Designing a minibinder against a Gemmobacter PAS domain-containing protein

The target was a PAS domain-containing protein from Gemmobacter, possibly represented here by just one domain, and the binder was a 75-residue miniprotein. All structures and binding outcomes below came from computation, and none from experiment.

Target sequence: MGAERSNLARLQRAPATAPMAAVLRAHWQRLRKGEALPRRDEFAPRELAPVLSSMFLIEGTERGAARFLIAGRVLCALYGMELRGAPLALLFEPAARGEIAGIVAAMSEDPATVDLTLRAGQSTGRPALLARMTLLPLANRAGTRDLAIGTMEVSTPFMESAPLWPNGEFGQAPRRFGIERCLRGPLRAGGADAPEPPPRGVPLLRLVE

Starting binder: MTLLDEYLENVDYDDPEAISEGRQKLFKELEEKIEEEEDDEEIRRLQDEIDELIDLLEYEFDENGDVIVRLRKRR

The predicted pose of the binder on its target:
């Protein structure tokens, strides 16, 4: 009884961590100078090698109809197709497409990091998939579209059952994700803009942005 | 004549499946040429072909929410 419930819970849980997102975020954070966002050309390909298969680059976030400029092999295998030029919305179920459009447009309007918890629902013969997606805004040149770099990581139990994934490329409908959770992280300069602790005995009156 | 030029000259703009298969082959061929190339100017030119292909690709969602790949004509 407990083992059976435990197995079902594990099959439906998102990964406990998002290790590729952590690597990308650490590199992104190191590249920031004060409040400036990194440019795409500041990312060293050698340092991104560990995350390349799960990584992507999108443009046009300001319009909500962002599209892929780069998509790693894991993402392309997930959908059985080359994703460059394809809309970010392609990864999502129709009901979530307005929501993801709003999320990326808001990220462009008021820059922030975004962390999503995603779920592709269970269907006959196909267990539910859980995934995490991270979006990190980038600087763009004047007159060009806004950019974001990100990662997408699918639940570990399904990755351990690798045959479940390649089957999507040959006539099976690709998995479409709904959004279960969206966490927005405000931007902060690395350490330089951190609030100083108040002197002893002085009330903290600063408002959070 | 570039690889992109040859593809665009021969593709059936009314056949989404042909567009989908052809673009995948073209991306792969362009990437292989970039990996083999040593001349920075030629690498940049090949990357410009990739960027133009991306710009020409259009995606539509049909009434069921499924994706249709289209290709815009140049100009």
């Amino acid at each position: 009884m407990g083992a059976e419930r435990s197995n079902l819970a594990r099959l439906q849980r998102a990964p406990a961590t998002a290790p590729m997102a952590a690597v990308l975020r650490a590199h992104w954070q190191r590249l920031r100078k004060g409040e400036a966002l990194p440019r795409r050309d500041e990312f060293a390909p050698r340092e991104l090698a560990p995350v390349l298969s799960s990584m992507f680059l999108i443009e046009g976030t300001e319009r909500g109809a962002a599209r892929f400029l780069i998509a790693g092999r894991v993402l392309c295998a997930l959908y059985g197709m080359e994703l460059r030029g394809a809309p970010l919305a392609l990864l999502f179920e129709p009901a979530a497409r307005g929501e993801i459009a709003g999320i990326v447009a808001a990220m462009s309007e008021d820059p922030a990091t975004v962390d999503l918890t995603l779920r592709a629902g269970q269907s006959t013969g196909r267990p539910a998939l859980l995934a995490r997606m991270t979006l990190l805004p980038l600087a763009n040149r004047a007159g060009t579209r806004d950019l974001a770099i990100g990662t997408m990581e699918v639940s570990t139990p399904f990755m351990e059952s690798a045959p479940l994934w390649p089957n999507g490329e040959f006539g099976q409908a690709p998995r479409r994700f709904g959004i279960e959770r969206c966490l927005r992280g405000p931007l902060r300069a690395g350490g330089a803009d951190a609030p100083e602790p108040p002197p002893r005995g002085v009330p903290l009156l600063r408002l959070v942005e | 004549m570039t690889l992109l030029d040859e593809y665009l000259e021969n593709v059936d703009y009314d056949d989404p499946e042909a567009i989908s298969e052809g673009r995948q082959k073209l991306f792969k061929e362009l990437e292989e040429k970039i990996e083999e190339e040593e001349d920075d100017e030629e690498i940049r030119r090949l990357q410009d072909e990739i960027d133009e292909l991306i710009d020409l690709l259009e995606y539509e969602f049909d009434e069921n929410g499924d994706v249709i790949v289209r290709l815009r004509k140049r100009r």

The starting design met the target with two helices and two strands. On the binder's second helix, Arg23 and Gln24 hydrogen-bonded to the backbone of target Glu82, Phe27 lay against Glu82 and Arg84, and Glu31 formed a salt bridge with Arg84. On its third helix, Ile54 rested on target Leu69 and Arg84 and made a backbone hydrogen bond to Arg67, which also paired with binder Asp55.

The binder's first strand placed Tyr59 over the target loop from Gly85 to Pro87, and Phe61 against Pro87, Ala89, Leu90 and Arg97. On its second strand, Val67 touched target Leu90, and the backbone of Gly65 hydrogen-bonded to Arg97. Each candidate was built from, and compared with, the best design to that point, called the current lead.

(1) The paired substitutions Y59W/V67P were predicted to strengthen binding. On the binder's first strand, Trp59 retained tyrosine's contacts with target Gly85, Ala86 and Pro87, reached Met81 as well, and hydrogen-bonded to the Gly85 backbone. Pro67 sat against target Leu90 as valine had, and binder Glu31 gained packing against Arg84. The larger indole ring, with its NH donor, plausibly suited the loop, but neither substitution was tested alone. Both were carried forward.

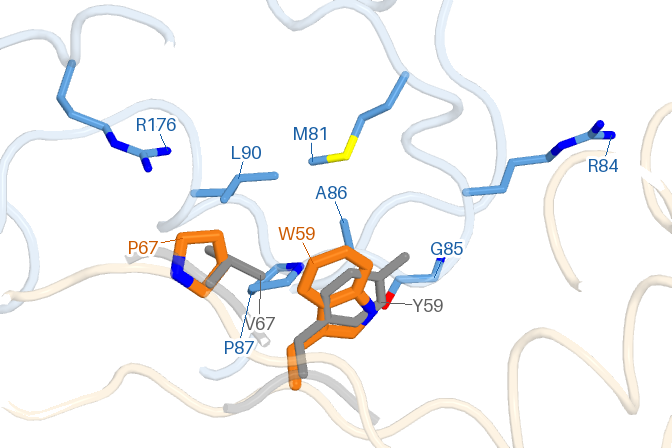
Y59W/V67P near target Met81, Arg84, Gly85 to Pro87, Leu90 and Arg176, with old side chains gray, new ones orange and target residues blue. The close-ups each come from a single predicted structure, whose polar contacts are dashed; a bond that most other predictions lack is treated as absent in the text.

(2) With R23D/E31Y, both on the second helix, predicted affinity fell sharply. Arg23 had hydrogen-bonded to the backbone of target Glu82 and Arg84, whereas Asp23 found no stable partner. Tyr31 exchanged the Arg84 salt bridge for a hydrogen bond and packing with Glu82. Binder Asp51 paired with Arg84 instead, but Phe27, Ile54 and Trp59 each lost some packing. The current lead was kept.

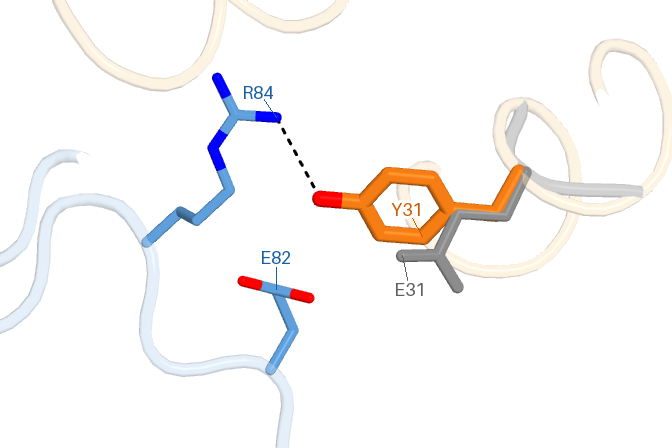
E31Y beside target Glu82 and Arg84, with the old binder superimposed on the new pose.

(3) E31Y alone came out behind in the prediction. Tyr31 again engaged target Glu82 in place of Arg84, while binder Gln24 lost its packing on Glu82 and Ile54 its packing on Leu69. A neutral ring apparently could not replace the charge pair. The milder setback suggested that R23D had added to the loss in candidate 2.

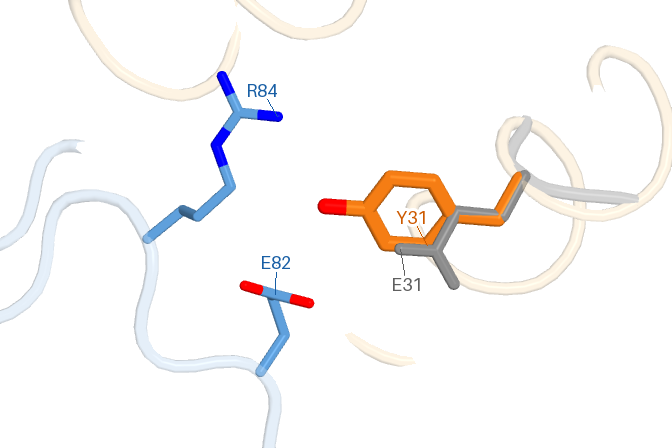
E31Y with target Glu82 and Arg84, the old binder overlaid on the new pose.

(4) The charge reversal E31K was expected to reduce affinity. Binder Lys31 left target Arg84 and formed a salt bridge with Glu82. Binder Ile50 gained contact with Arg84, but Gln24 again stopped packing on Glu82. Both replacements at position 31 thus pointed to Arg84 as the better partner, and glutamate stayed.

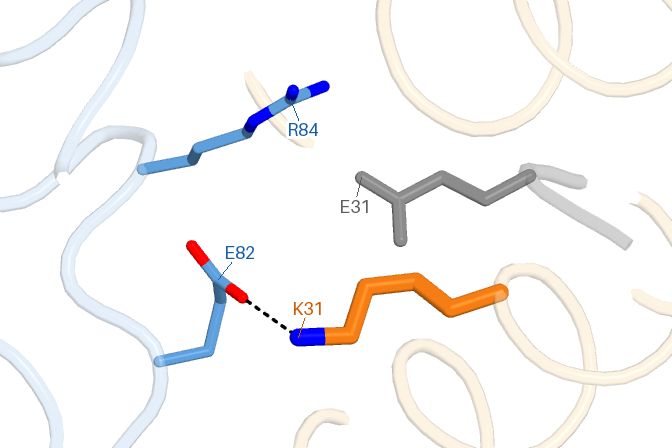
E31K alongside target Glu82 and Arg84.

(5) G65W was strongly disfavored by the calculation. No reliable bound arrangement emerged, so the new contacts could not be read. Gly65, on the binder's second strand, had brought its backbone close enough to hydrogen-bond to target Arg97. A bulky side chain may have obstructed that approach or strained the binder's backbone.

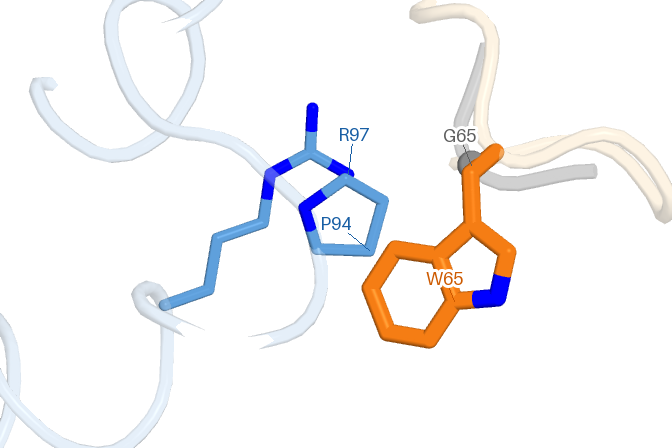
G65W near target Pro94 and Arg97, with the variant placed on the earlier design's pose.

(6) Predicted affinity rose with S20N, on the second helix. Ser20 had made no consistent contact, while the somewhat longer Asn20 grazed target Met81. Elsewhere, the backbone of binder Gly65 gained a hydrogen bond to target Arg176. The benefit may have come from a small adjustment of the whole interface, since the direct contact was so light. This candidate became the current lead.

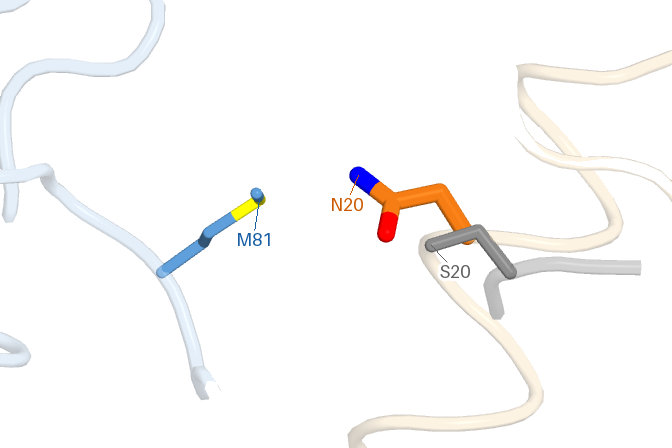
S20N next to target Met81.

(7) F61M, on the first strand, was predicted to weaken binding. Met61 still reached target Leu90 and Arg97 but no longer covered Pro87 or Ala89, and binder Ile54 lost packing against Arg67. Although methionine is also hydrophobic, its narrow, flexible chain probably filled this patch less well than a flat ring. Phenylalanine was retained.

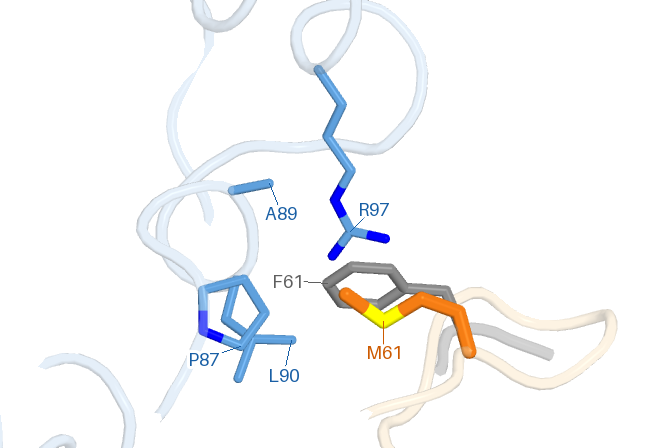
F61M among target Pro87, Ala89, Leu90 and Arg97.

(8) W59K/P67L came out far behind in the prediction, and the binder could not be placed with confidence. The substitutions removed the indole that had covered target Met81 and Gly85 to Pro87, together with the proline resting on Leu90. A charged, flexible lysine seemed a poor match for that largely nonpolar surface, although the effect of Leu67 could not be separated from it.

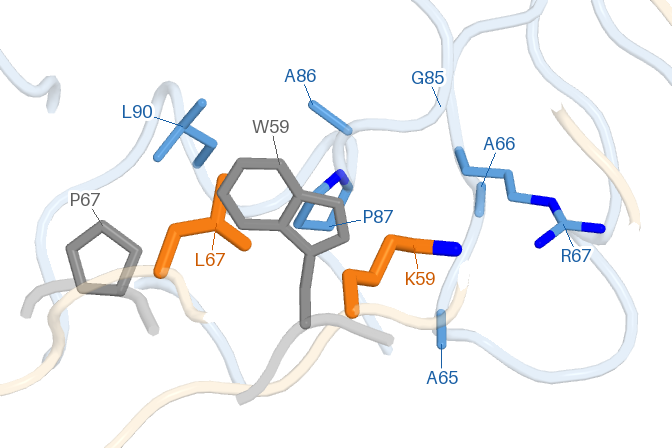
W59K/P67L with target Ala65 to Arg67, Gly85 to Pro87 and Leu90.

(9) The calculation disfavored G65N. Binder Asn65 rested against target Pro94, but glycine's backbone hydrogen bonds to Arg97 and Arg176 disappeared. Taken with G65W, this suggested that even a modest side chain disturbed the close backbone approach, and a large one more so.

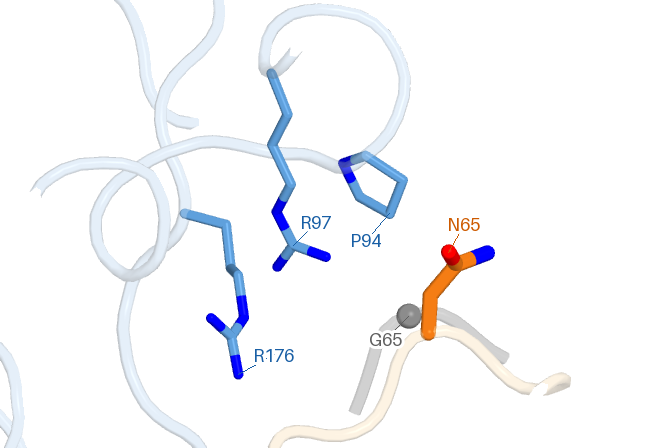
G65N near target Pro94, Arg97 and Arg176.

(10) Predicted affinity fell with the conservative substitution R23K. Binder Lys23 kept the hydrogen bond to the target's Glu82 backbone but lost the one to Arg84. Because the positive charge was preserved, the likely difference was arginine's broad guanidinium group, which can donate hydrogen bonds to neighboring carbonyls at once.

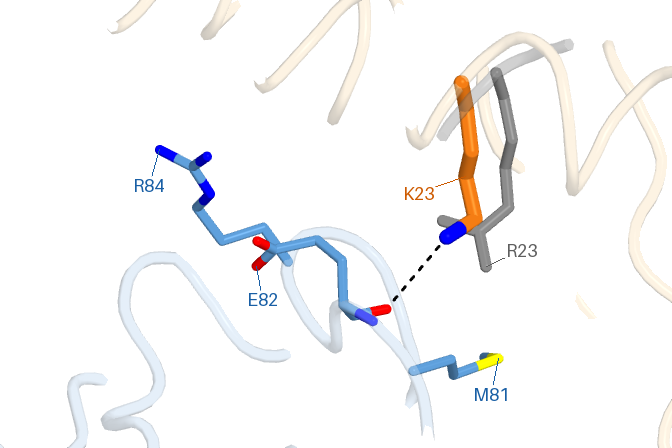
R23K beside target Met81, Glu82 and Arg84.

(11) R23H was also expected to reduce affinity. His23 held no lasting contact with the target, and binder Ile54 lost packing against target Arg67. Histidine can donate hydrogen bonds, but it was probably too short to reach the loop backbone. Arginine stayed.

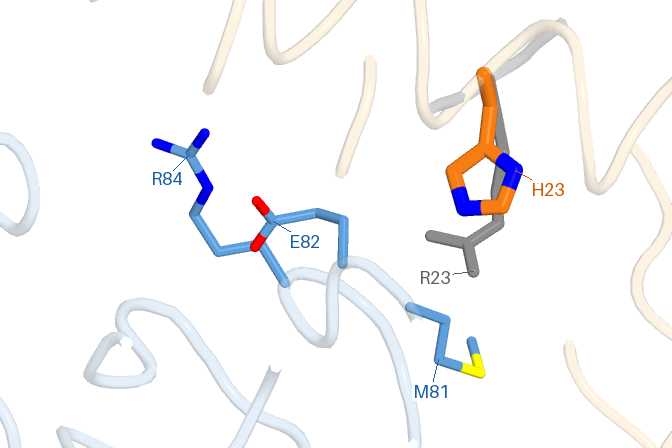
R23H with target Met81, Glu82 and Arg84.

(12) Q24W, on the second helix, was predicted to weaken binding greatly. Gln24 had packed against target Met81 and Glu82 and hydrogen-bonded to the Glu82 backbone. Trp24 kept only the packing on Glu82. The position seemed to need a slender polar side chain able to meet the backbone, and added bulk did not compensate.

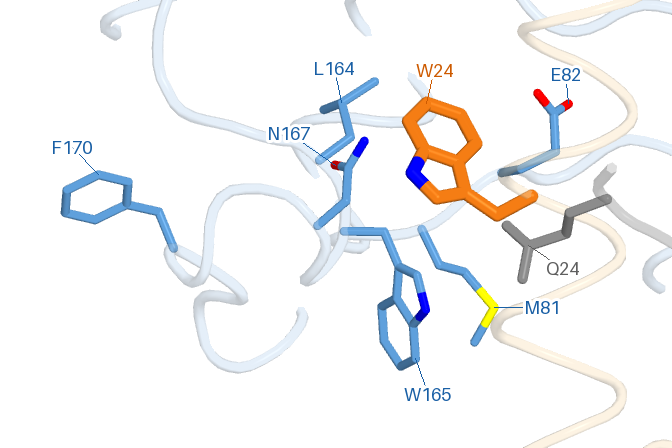
Q24W near target Met81, Glu82, Leu164, Trp165, Asn167 and Phe170.

(13) I50L, on the third helix, came out behind in the prediction. Both isomers only brushed target Arg84, so the direct contact did not explain the result. Binder Gln24 lost packing on Glu82 and Ile54 on Leu69, hinting that the altered branching shifted the helices. Isoleucine was kept.

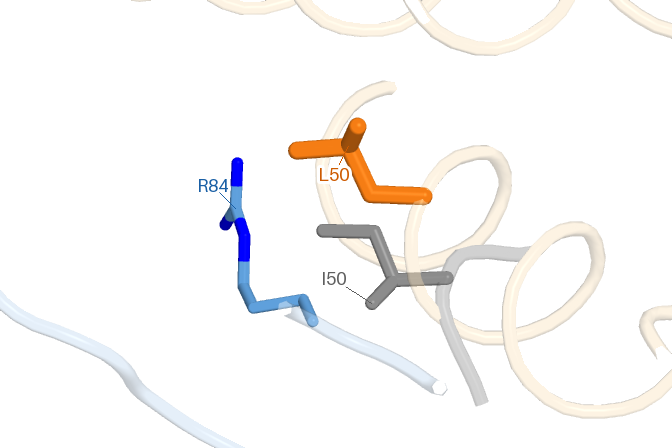
I50L beside target Arg84.

(14) Q47V, also on the third helix, was expected to enhance affinity. Gln47 had lacked a steady partner, and Val47 made only glancing contact with target Arg206. So small a contact left the gain largely unexplained. The substitution was carried into the current lead.

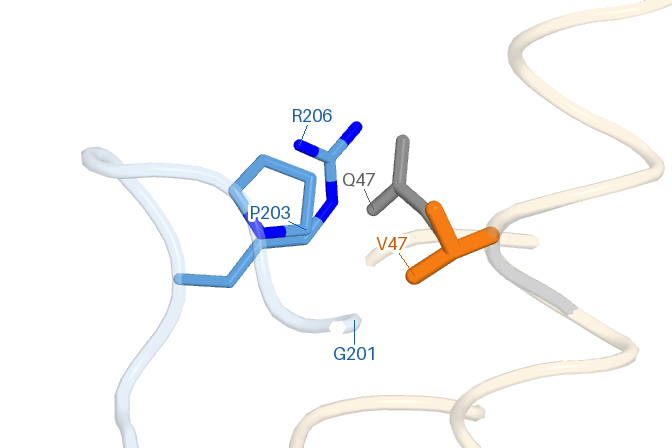
Q47V near target Gly201, Pro203 and Arg206, with the old binder superimposed on the new pose.

(15) With R23L, predicted affinity dropped steeply. Leucine's side chain cannot form hydrogen bonds, and the binder's links from this position to the Glu82 and Arg84 backbone vanished. Binder Trp59 gained contact with target Leu90, but binder Asp55 came close to the like-charged target Glu59. That repulsion may have helped make leucine costlier than histidine. The current lead stood.

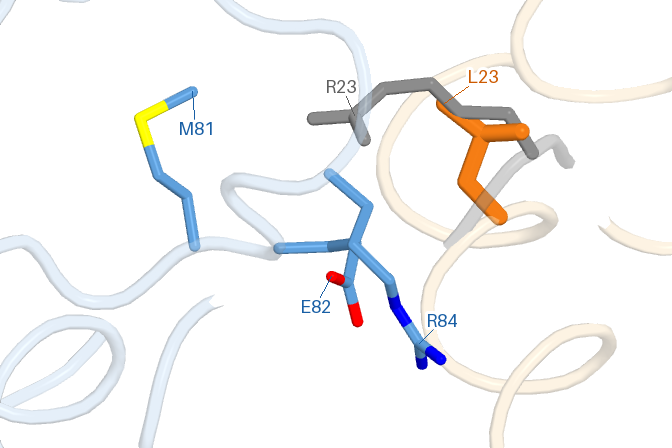
R23L alongside target Met81, Glu82 and Arg84.

The best design overall was candidate 14, which carried S20N/Q47V/Y59W/V67P and came out far ahead of the starting design in the prediction.

Final binder: MTLLDEYLENVDYDDPEAINEGRQKLFKELEEKIEEEEDDEEIRRLVDEIDELIDLLEWEFDENGDPIVRLRKRR

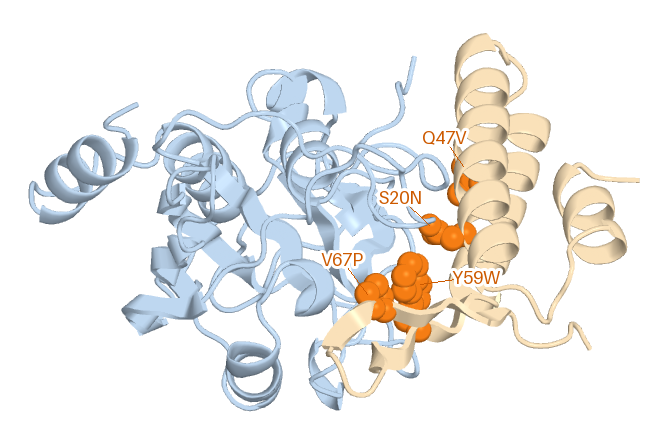
The final complex, with the target pale blue, the binder pale orange and side chains that differ from the start shown as orange spheres.

Its interface was modelled with confidence. Alongside the original polar anchors, binder Asn20, Trp59 and Val69 packed against target Trp165, and binder Asp66 formed a salt bridge with Arg176.

Along the target loop from Met81 to Arg84, the predictions favored hydrogen bonds to the backbone from binder Arg23 and Gln24, and a negative charge at position 31 to meet Arg84. Over the surface from Gly85 to Leu90, they favored broad aromatic rings: phenylalanine at 61 and tryptophan at 59, the latter tested only together with Pro67. Glycine suited position 65, where the binder's backbone met target Arg97 and Arg176. At the margins, Asn20, Val47 and Ile50 were preferred for less clear reasons. Phe27, Ile54 and Asp55 held contacts in both the starting and final designs but were never varied.

The predictions argued against shorter or nonpolar side chains at 23, a bulky ring at 24, loss of the acid at 31, a flexible chain in place of the ring at 61, and added side chains at 65.